The target is 4a-hydroxytetrahydrobiopterin dehydratase from Reinekea.

Target sequence: MSSHCQATKALTAAEVADYSRHLDSWEIAQQVDALVLKKSYHLNNFRVGTQFANQITELAESYQHHPEIRLRWGEVDVIWFTHSCNGLRPLDFKMAQKTDDLYCQLTQPQAPHSKEAL

Starting nanobody, numbered sequentially along the chain: QVQLVESGGGLVQAGGSLRLSCAVSGRTLSRYVIGWFRQAPGKEREFVAGINWSNGSTYVADSAKGRFTISRDNAKNSVYLQMDSLKPEDTALYYCAATPFSLTPSLLVAKFFAYWGQGTQVTVSS

Modelled complex:
């Protein structure tokens, strides 16, 4: 009973420190009454920012866990947290890393995105 | 893990100065805010001053503003608390602590700090 009931509890500061070791430039801040993971991304223009936001939407739907997204010309702010505990859980850190991965894929001058390579 | 070792405490007369040092070791220190707390007998730990390791920004509690200065030395992985114009009410056990959370007033309370030193005693005589 007791060990399973604590699965919904927000992470402690020490646990947050452990989970954040591999994240790049994410701020751990208080927003209103919740502890959140927050990062601002630079994009070349509004259209590319919208593309990034749409990719984050697909990520959120696949994990049934949704962020706050603020879209402005040349900038996208992404905020992850868990509403049920007004704080951070392991999934929030996973989403933050995957958001970084999406940004890198979108902004890298990389090989083609599909099997349609020359 | 982050490890913190305080030094520089001692006995000083009112109006005097002391400089506390906090040697910090561990991985990815750039992700931390380092802060000083103090605890007088029978009281709760009180935030004194903090510094964001990566950008050097600082925040000093109202009770210490204008008298205490926090700084860092990246080469020595150390944080310093320069305490000037000391008063008897500054007498306390001073702790160095680290948090992964941002340097904002609402987060500068003991429960949001993950790592703690053992403390160094500061005694200000009248």
């Amino acid at each position: 009973m007791s060990s399973h009931c604590q699965a919904t509890k927000a992470l402690t500061a020490a646990e947050v420190a452990d989970y954040s070791r591999h994240l790049d430039s994410w701020e751990i801040a208080q927003q209103v009454d919740a502890l959140v993971l927050k990062k601002s991304y630079h994009l070349n223009n509004f259209r590319v920012g919208t593309q990034f936001a749409n990719q984050i939407t697909e990520l959120a739907e696949s994990y049934q866990h949704h962020p706050e997204i603020r879209l402005r010309w040349g900038e996208v702010d992404v905020i992850w947290f868990t509403h049920s505990c007004n704080g951070l859980r392991p999934l929030d850190f996973k989403m933050a890393q995957k958001t970084d991965d999406l940004y890198c894929q979108l902004t890298q001058p990389q090989a083609p995105h599909s099997k349609e390579a020359l | 893990q982050v490890q913190l070792v305080e030094s520089g405490g001692g006995l000083v007369q009112a109006g005097g100065s002391l400089r506390l040092s906090c040697a910090v070791s561990g991985r990815t220190l750039s992700r931390y805010v380092i802060g000083w707390f103090r605890q007088a007998p029978g009281k709760e730990r009180e935030f004194v001053a903090g510094i964001n390791w990566s950008n050097g920004s600082t925040y000093v509690a109202d009770s210490a503003k204008g008298r205490f200065t926090i700084s860092r030395d990246n080469a020595k992985n150390s944080v310093y608390l320069q305490m000037d114009s000391l008063k008897p009410e500054d007498t306390a056990l001073y702790y160095c602590a680290a948090t992964p959370f941002s340097l904002t007033p609402s987060l500068l309370v003991a429960k949001f700090f993950a790592y703690w030193g053992q403390g160094t005693q500061v005694t200000v005589s009248s």

Every structure and binding outcome here was computed, and none was measured.

The first variant was P100K, in the binder's CDR3, where proline rested against the target's helical Val16 and Ala17. Predicted affinity was maintained. Lysine kept Ala17, gave up Val16 and hydrogen-bonded to the backbone of Ser20, apparently an even trade.

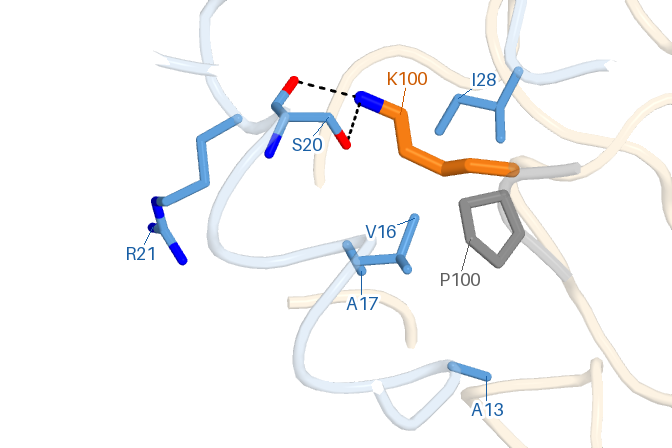
P100K near target Val16, Ala17 and Ser20, with the old side chain gray, the new one orange and the target's residues blue. These views use one predicted model apiece and draw its polar contacts as dashes; only those that persist from model to model count as bonds in the text.

L107V shortened a CDR3 leucine that lay against target Ala29, Gln30 and Leu35. Carrying it, the binder was predicted to bind worse than the baseline. No reliable pose emerged, but valine may be too short to fill the same space.

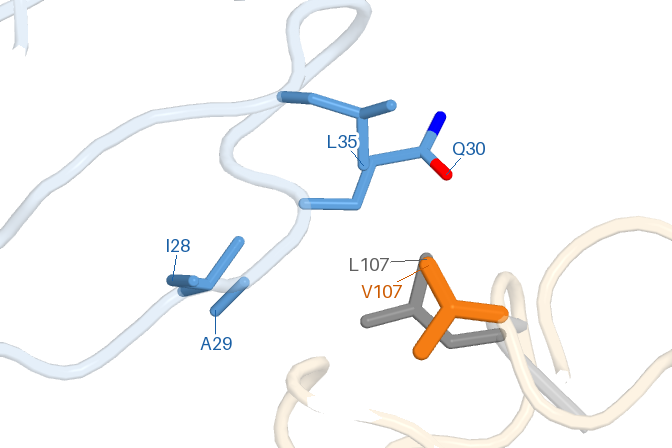
L107V beside target Ala29, Gln30 and Leu35.

A114I enlarged a CDR3 alanine that touched target Ala13 and Ala14. This binder was expected to stick about as well as the baseline. Isoleucine touched only Ala13, so its extra bulk seemed to buy nothing.

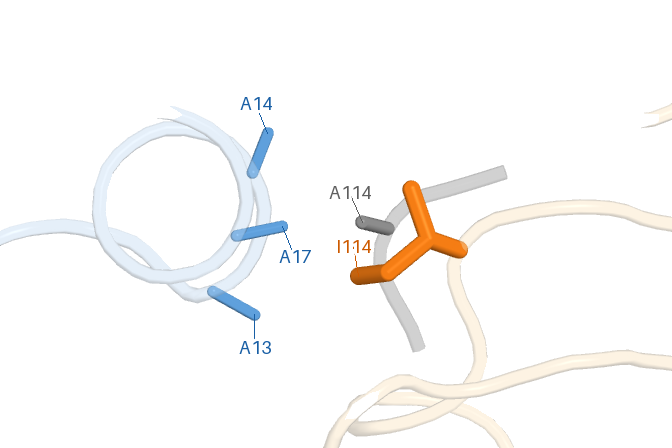
A114I beside target Ala13, Ala14 and Ala17.

P100F put an aromatic ring in place of the proline that met target Val16 and Ala17. The prediction was sharply reduced binding, with no dependable pose. Since flexible lysine had been tolerated, a bulky, rigid ring against the helix was a likelier cause than the loss of proline.

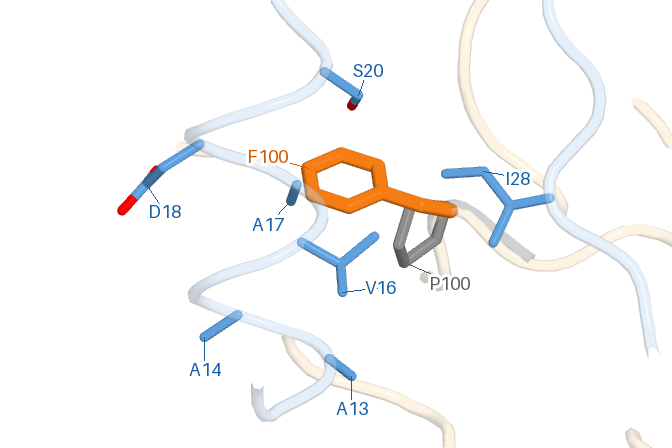
P100F laid onto the baseline's pose, near target Val16, Ala17 and Ser20.

In CDR1, R31Q replaced an arginine that leaned on target Arg21 and hydrogen-bonded to the backbones of Arg21 and Leu23. It had essentially no effect on predicted binding. Glutamine only grazed Ser20 and Arg21, suggesting that arginine's contacts had been worth little overall.

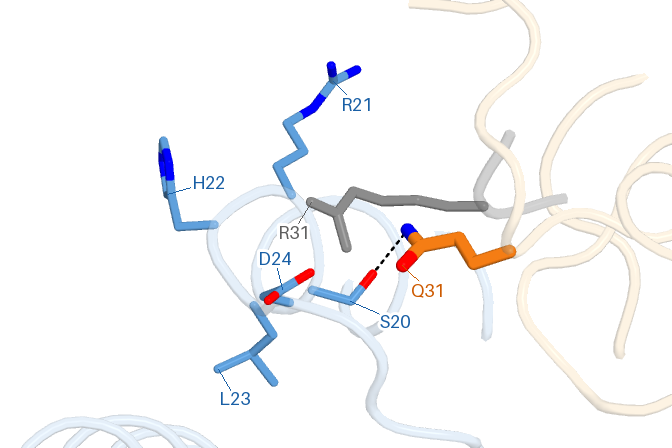
R31Q beside target Ser20, Arg21 and Leu23.

K111R swapped a CDR3 lysine that just brushed target Ala13. The computed outcome was flat. Arginine kept the charge and the same faint contact, as might be expected at the edge of an interface.

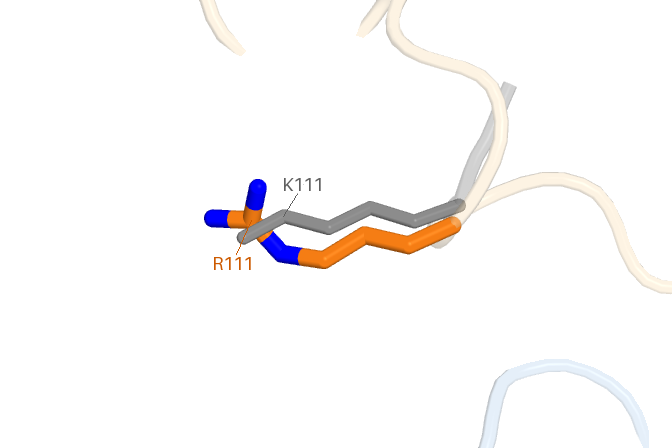
K111R, with no target residue close enough to be drawn.

L107F returned to the leucine against target Ala29, Gln30 and Leu35, this time with a larger side chain. Predicted affinity worsened, and the binder could not be placed reliably. With both valine and phenylalanine falling short, leucine's particular shape seemed to matter in this pose.

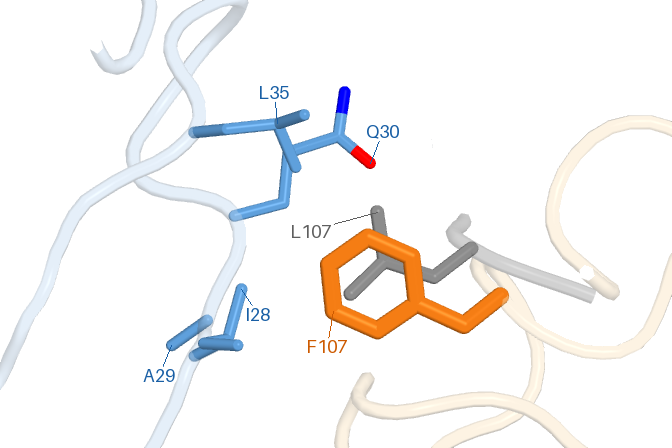
L107F beside target Ala29, Gln30 and Leu35.

F101L removed the CDR3 ring that sat among target Ala13, Val16, Ile28 and Leu35. With it, the binder was predicted to bind far worse than the baseline, and no trustworthy pose was found. Those residues form a hydrophobic patch between helix and strands, which leucine probably could not cover as fully.

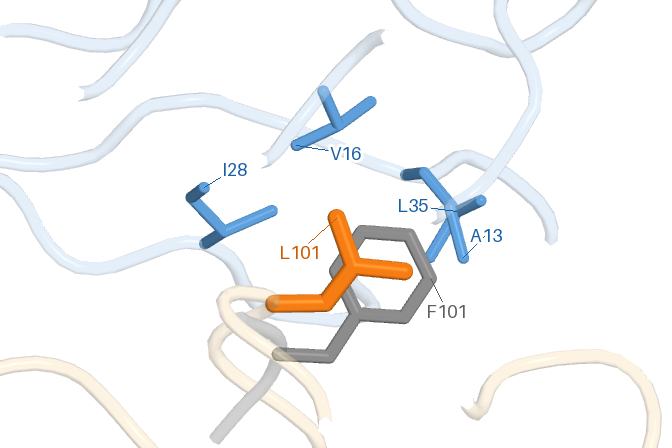
F101L laid onto the baseline's pose, among target Ala13, Val16, Ile28 and Leu35.

A114L tried leucine in place of the alanine touching target Ala13 and Ala14. This binder was expected to stick far less well than the baseline, and its placement was uncertain. Isoleucine had been tolerated, so size alone was not the explanation. Leucine branches farther from the backbone and may have crowded the helix.

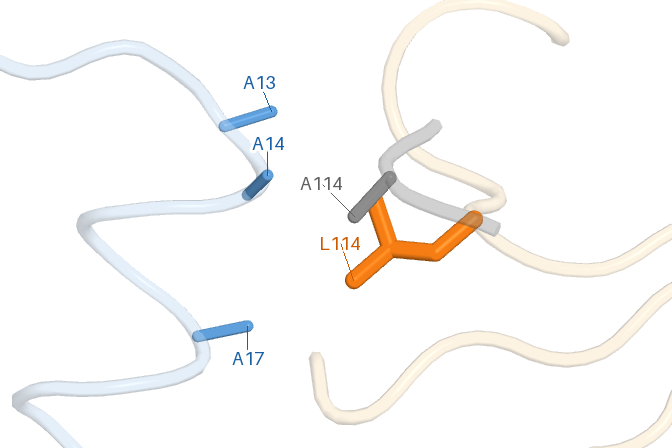
A114L beside target Ala13, Ala14 and Ala17.

S106L replaced a CDR3 serine that hydrogen-bonded to target Gln30. The prediction was reduced binding, again without a reliable pose. Leucine cannot make that bond, though its bulk in the loop could equally have been the problem.

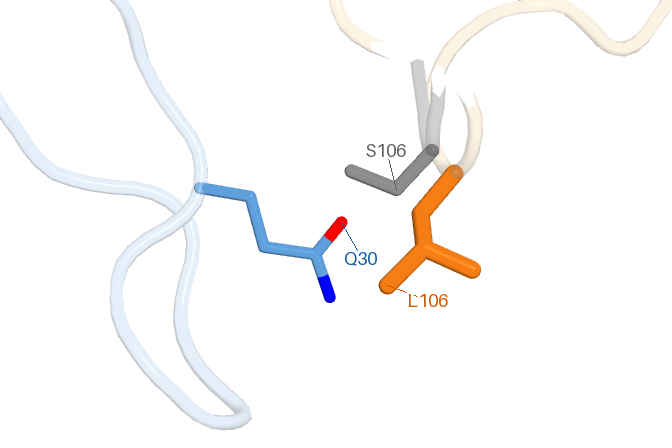
S106L beside target Gln30.

R31K revisited the CDR1 arginine that touched target Arg21 and bonded to the backbones of Arg21 and Leu23. The substitution was computed to be favorable, and it became the new baseline. Lysine kept only the bond to Leu23. The contacts do not explain the gain, although withdrawing from the like-charged Arg21 while keeping that bond may have helped.

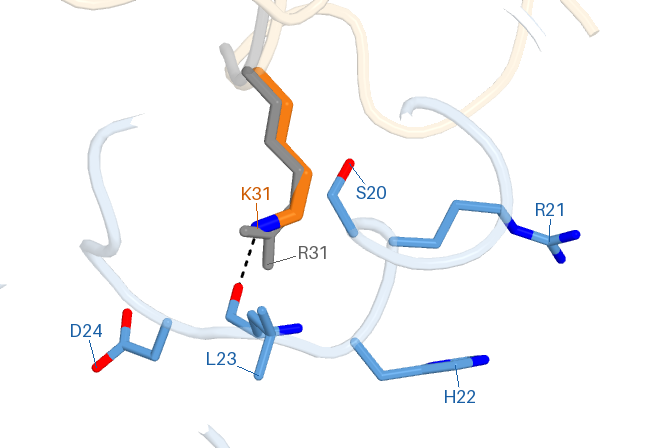
R31K beside target Arg21, Leu23 and Asp24.

Next door, Y32S shrank a CDR1 tyrosine that only skimmed target Ala17. The computed outcome was strongly negative for binding, with no credible pose. So faint a contact cannot account for that, and the ring may instead have supported the nanobody's own loops.

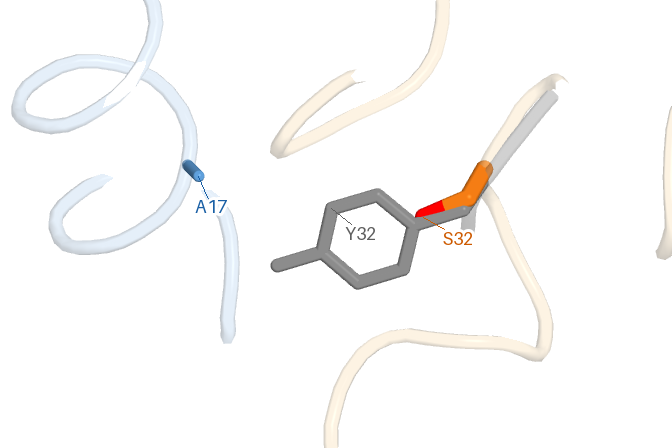
Y32S laid onto the baseline's pose, near target Ala17.

S102K changed a CDR3 serine that touched and hydrogen-bonded to target Glu27 and paired with the backbone of Ile28. Predicted affinity improved, and the substitution joined R31K in the baseline. Lysine formed a salt bridge with Glu27, lay against Ala29 and made backbone hydrogen bonds with both Ile28 and Gln30.

The pose shifted as well. Binder Thr104 gained a backbone bond to Gln30 and Phe101 reached Ala17, while Lys31 lost its bond to Leu23 and Pro100 left the helix. The matched charges and longer pairing with the target's strand probably outweighed those losses.

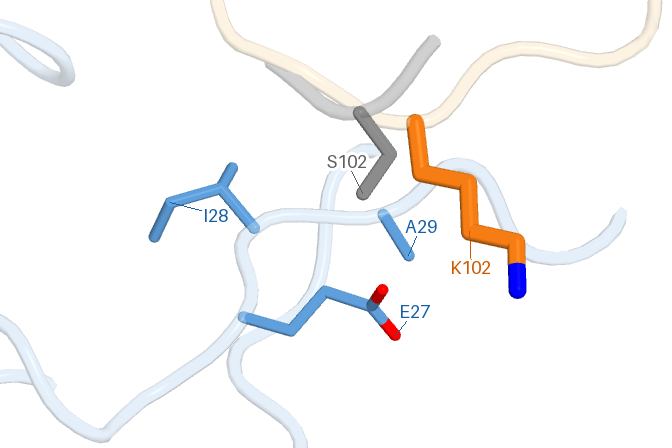
S102K beside target Glu27, Ile28 and Ala29.

S106G removed the side chain of a serine that, in this baseline, no longer had a steady target contact. Carrying it, the binder was predicted to bind better, and it was kept. Glycine made no steady contact either, and binder Leu107 lost touch with Gln30, so the contacts offered no explanation. Taken with the earlier leucine result, the loop may favor a small, flexible residue here.

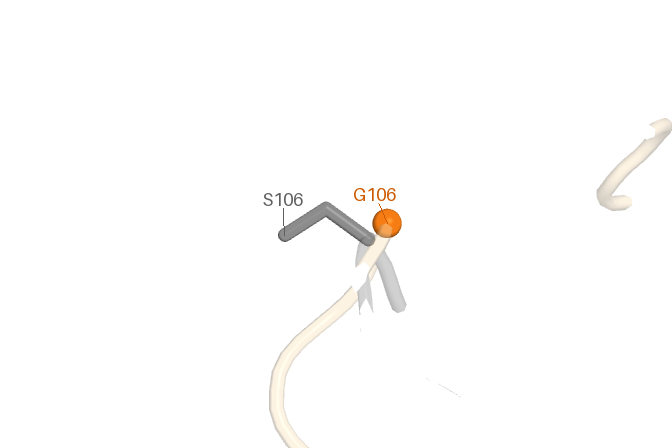
S106G, with no target residue close enough to be drawn.

F101I replaced the ring that now spanned target Ala13, Val16, Ala17, Ile28 and Leu35. This binder was expected to stick less well than the baseline. Isoleucine kept Ala13, Ile28 and Leu35 but missed Val16 and Ala17. Binder Pro100 and Tyr115 picked up Ala17, but Lys102 and Thr104 lost their backbone bonds to Gln30, and Phe112 left Ala34. As with leucine, a smaller aliphatic side chain seemed unable to stand in for the ring.

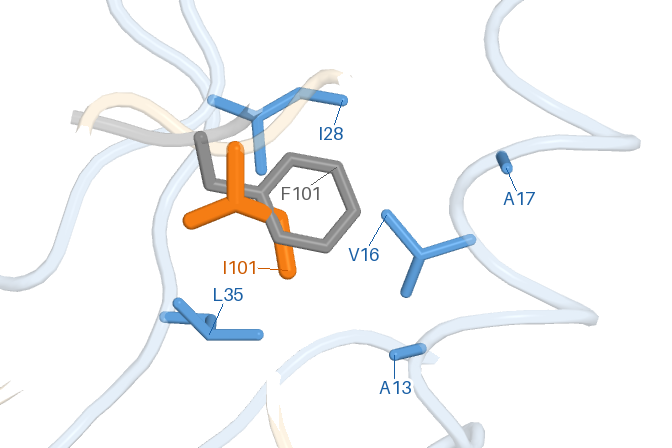
F101I among target Ala13, Val16, Ala17, Ile28 and Leu35.

A110P put proline at a CDR3 alanine that had no steady target contact. The prediction was greatly reduced binding. Proline made no steady contact either, but the pose moved. Binder Lys31, Tyr32 and Pro100 gained contacts with Leu23, Ala17 and Val16, respectively, while Phe101 lost Ala17 and both backbone bonds to Gln30 disappeared. Proline's constrained backbone probably reshaped the loop and pulled it from the strand.

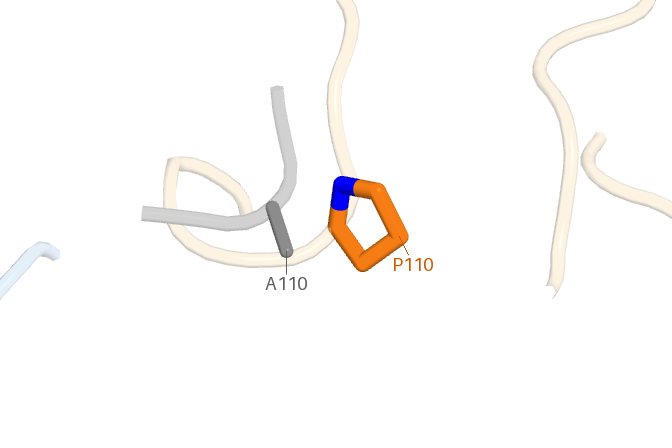
A110P, with no target residue close enough to be drawn.

The best design combined R31K, S102K and S106G. It had a confidently modelled interface and was predicted to bind far better than the starting nanobody.

Final sequence: QVQLVESGGGLVQAGGSLRLSCAVSGRTLSKYVIGWFRQAPGKEREFVAGINWSNGSTYVADSAKGRFTISRDNAKNSVYLQMDSLKPEDTALYYCAATPFKLTPGLLVAKFFAYWGQGTQVTVSS

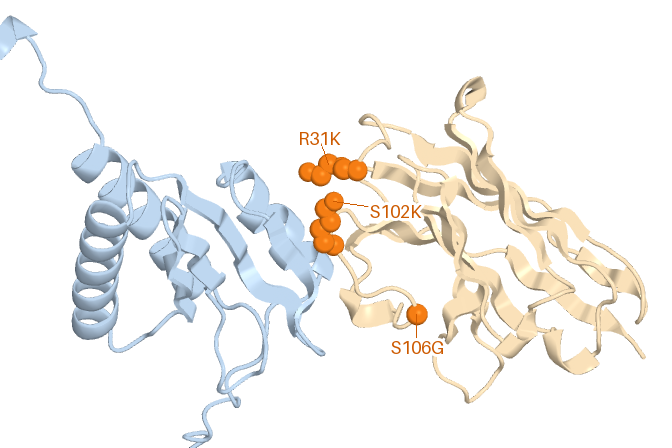
The final complex, with the target pale blue, the binder pale orange and the side chains that differ from the start as orange spheres.

Against this target, the predictions favor a CDR3 that covers the hydrophobic patch and runs along the neighboring strand. Binder position 101 favors phenylalanine, spanning target Ala13, Val16, Ala17, Ile28 and Leu35. Position 102 favors lysine against Glu27 and Ala29, with its backbone paired to Ile28 and Gln30, although its salt bridge was not among the final model's contacts. Thr104 adds hydrogen bonds to Gln30, and Phe112 covers Gln30, Asp33, Ala34 and Leu35, but neither was varied. Alanine suffices at 114, against Ala13.

Around that core, the predictions favor lysine at 31 and glycine at 106, along with keeping Tyr32 and Leu107. They argue against smaller aliphatic residues at 101, phenylalanine at 100, leucine at 106 or 114, and proline at 110. Even positions with little or no target contact deserve care, probably because they help hold the binding loops in shape.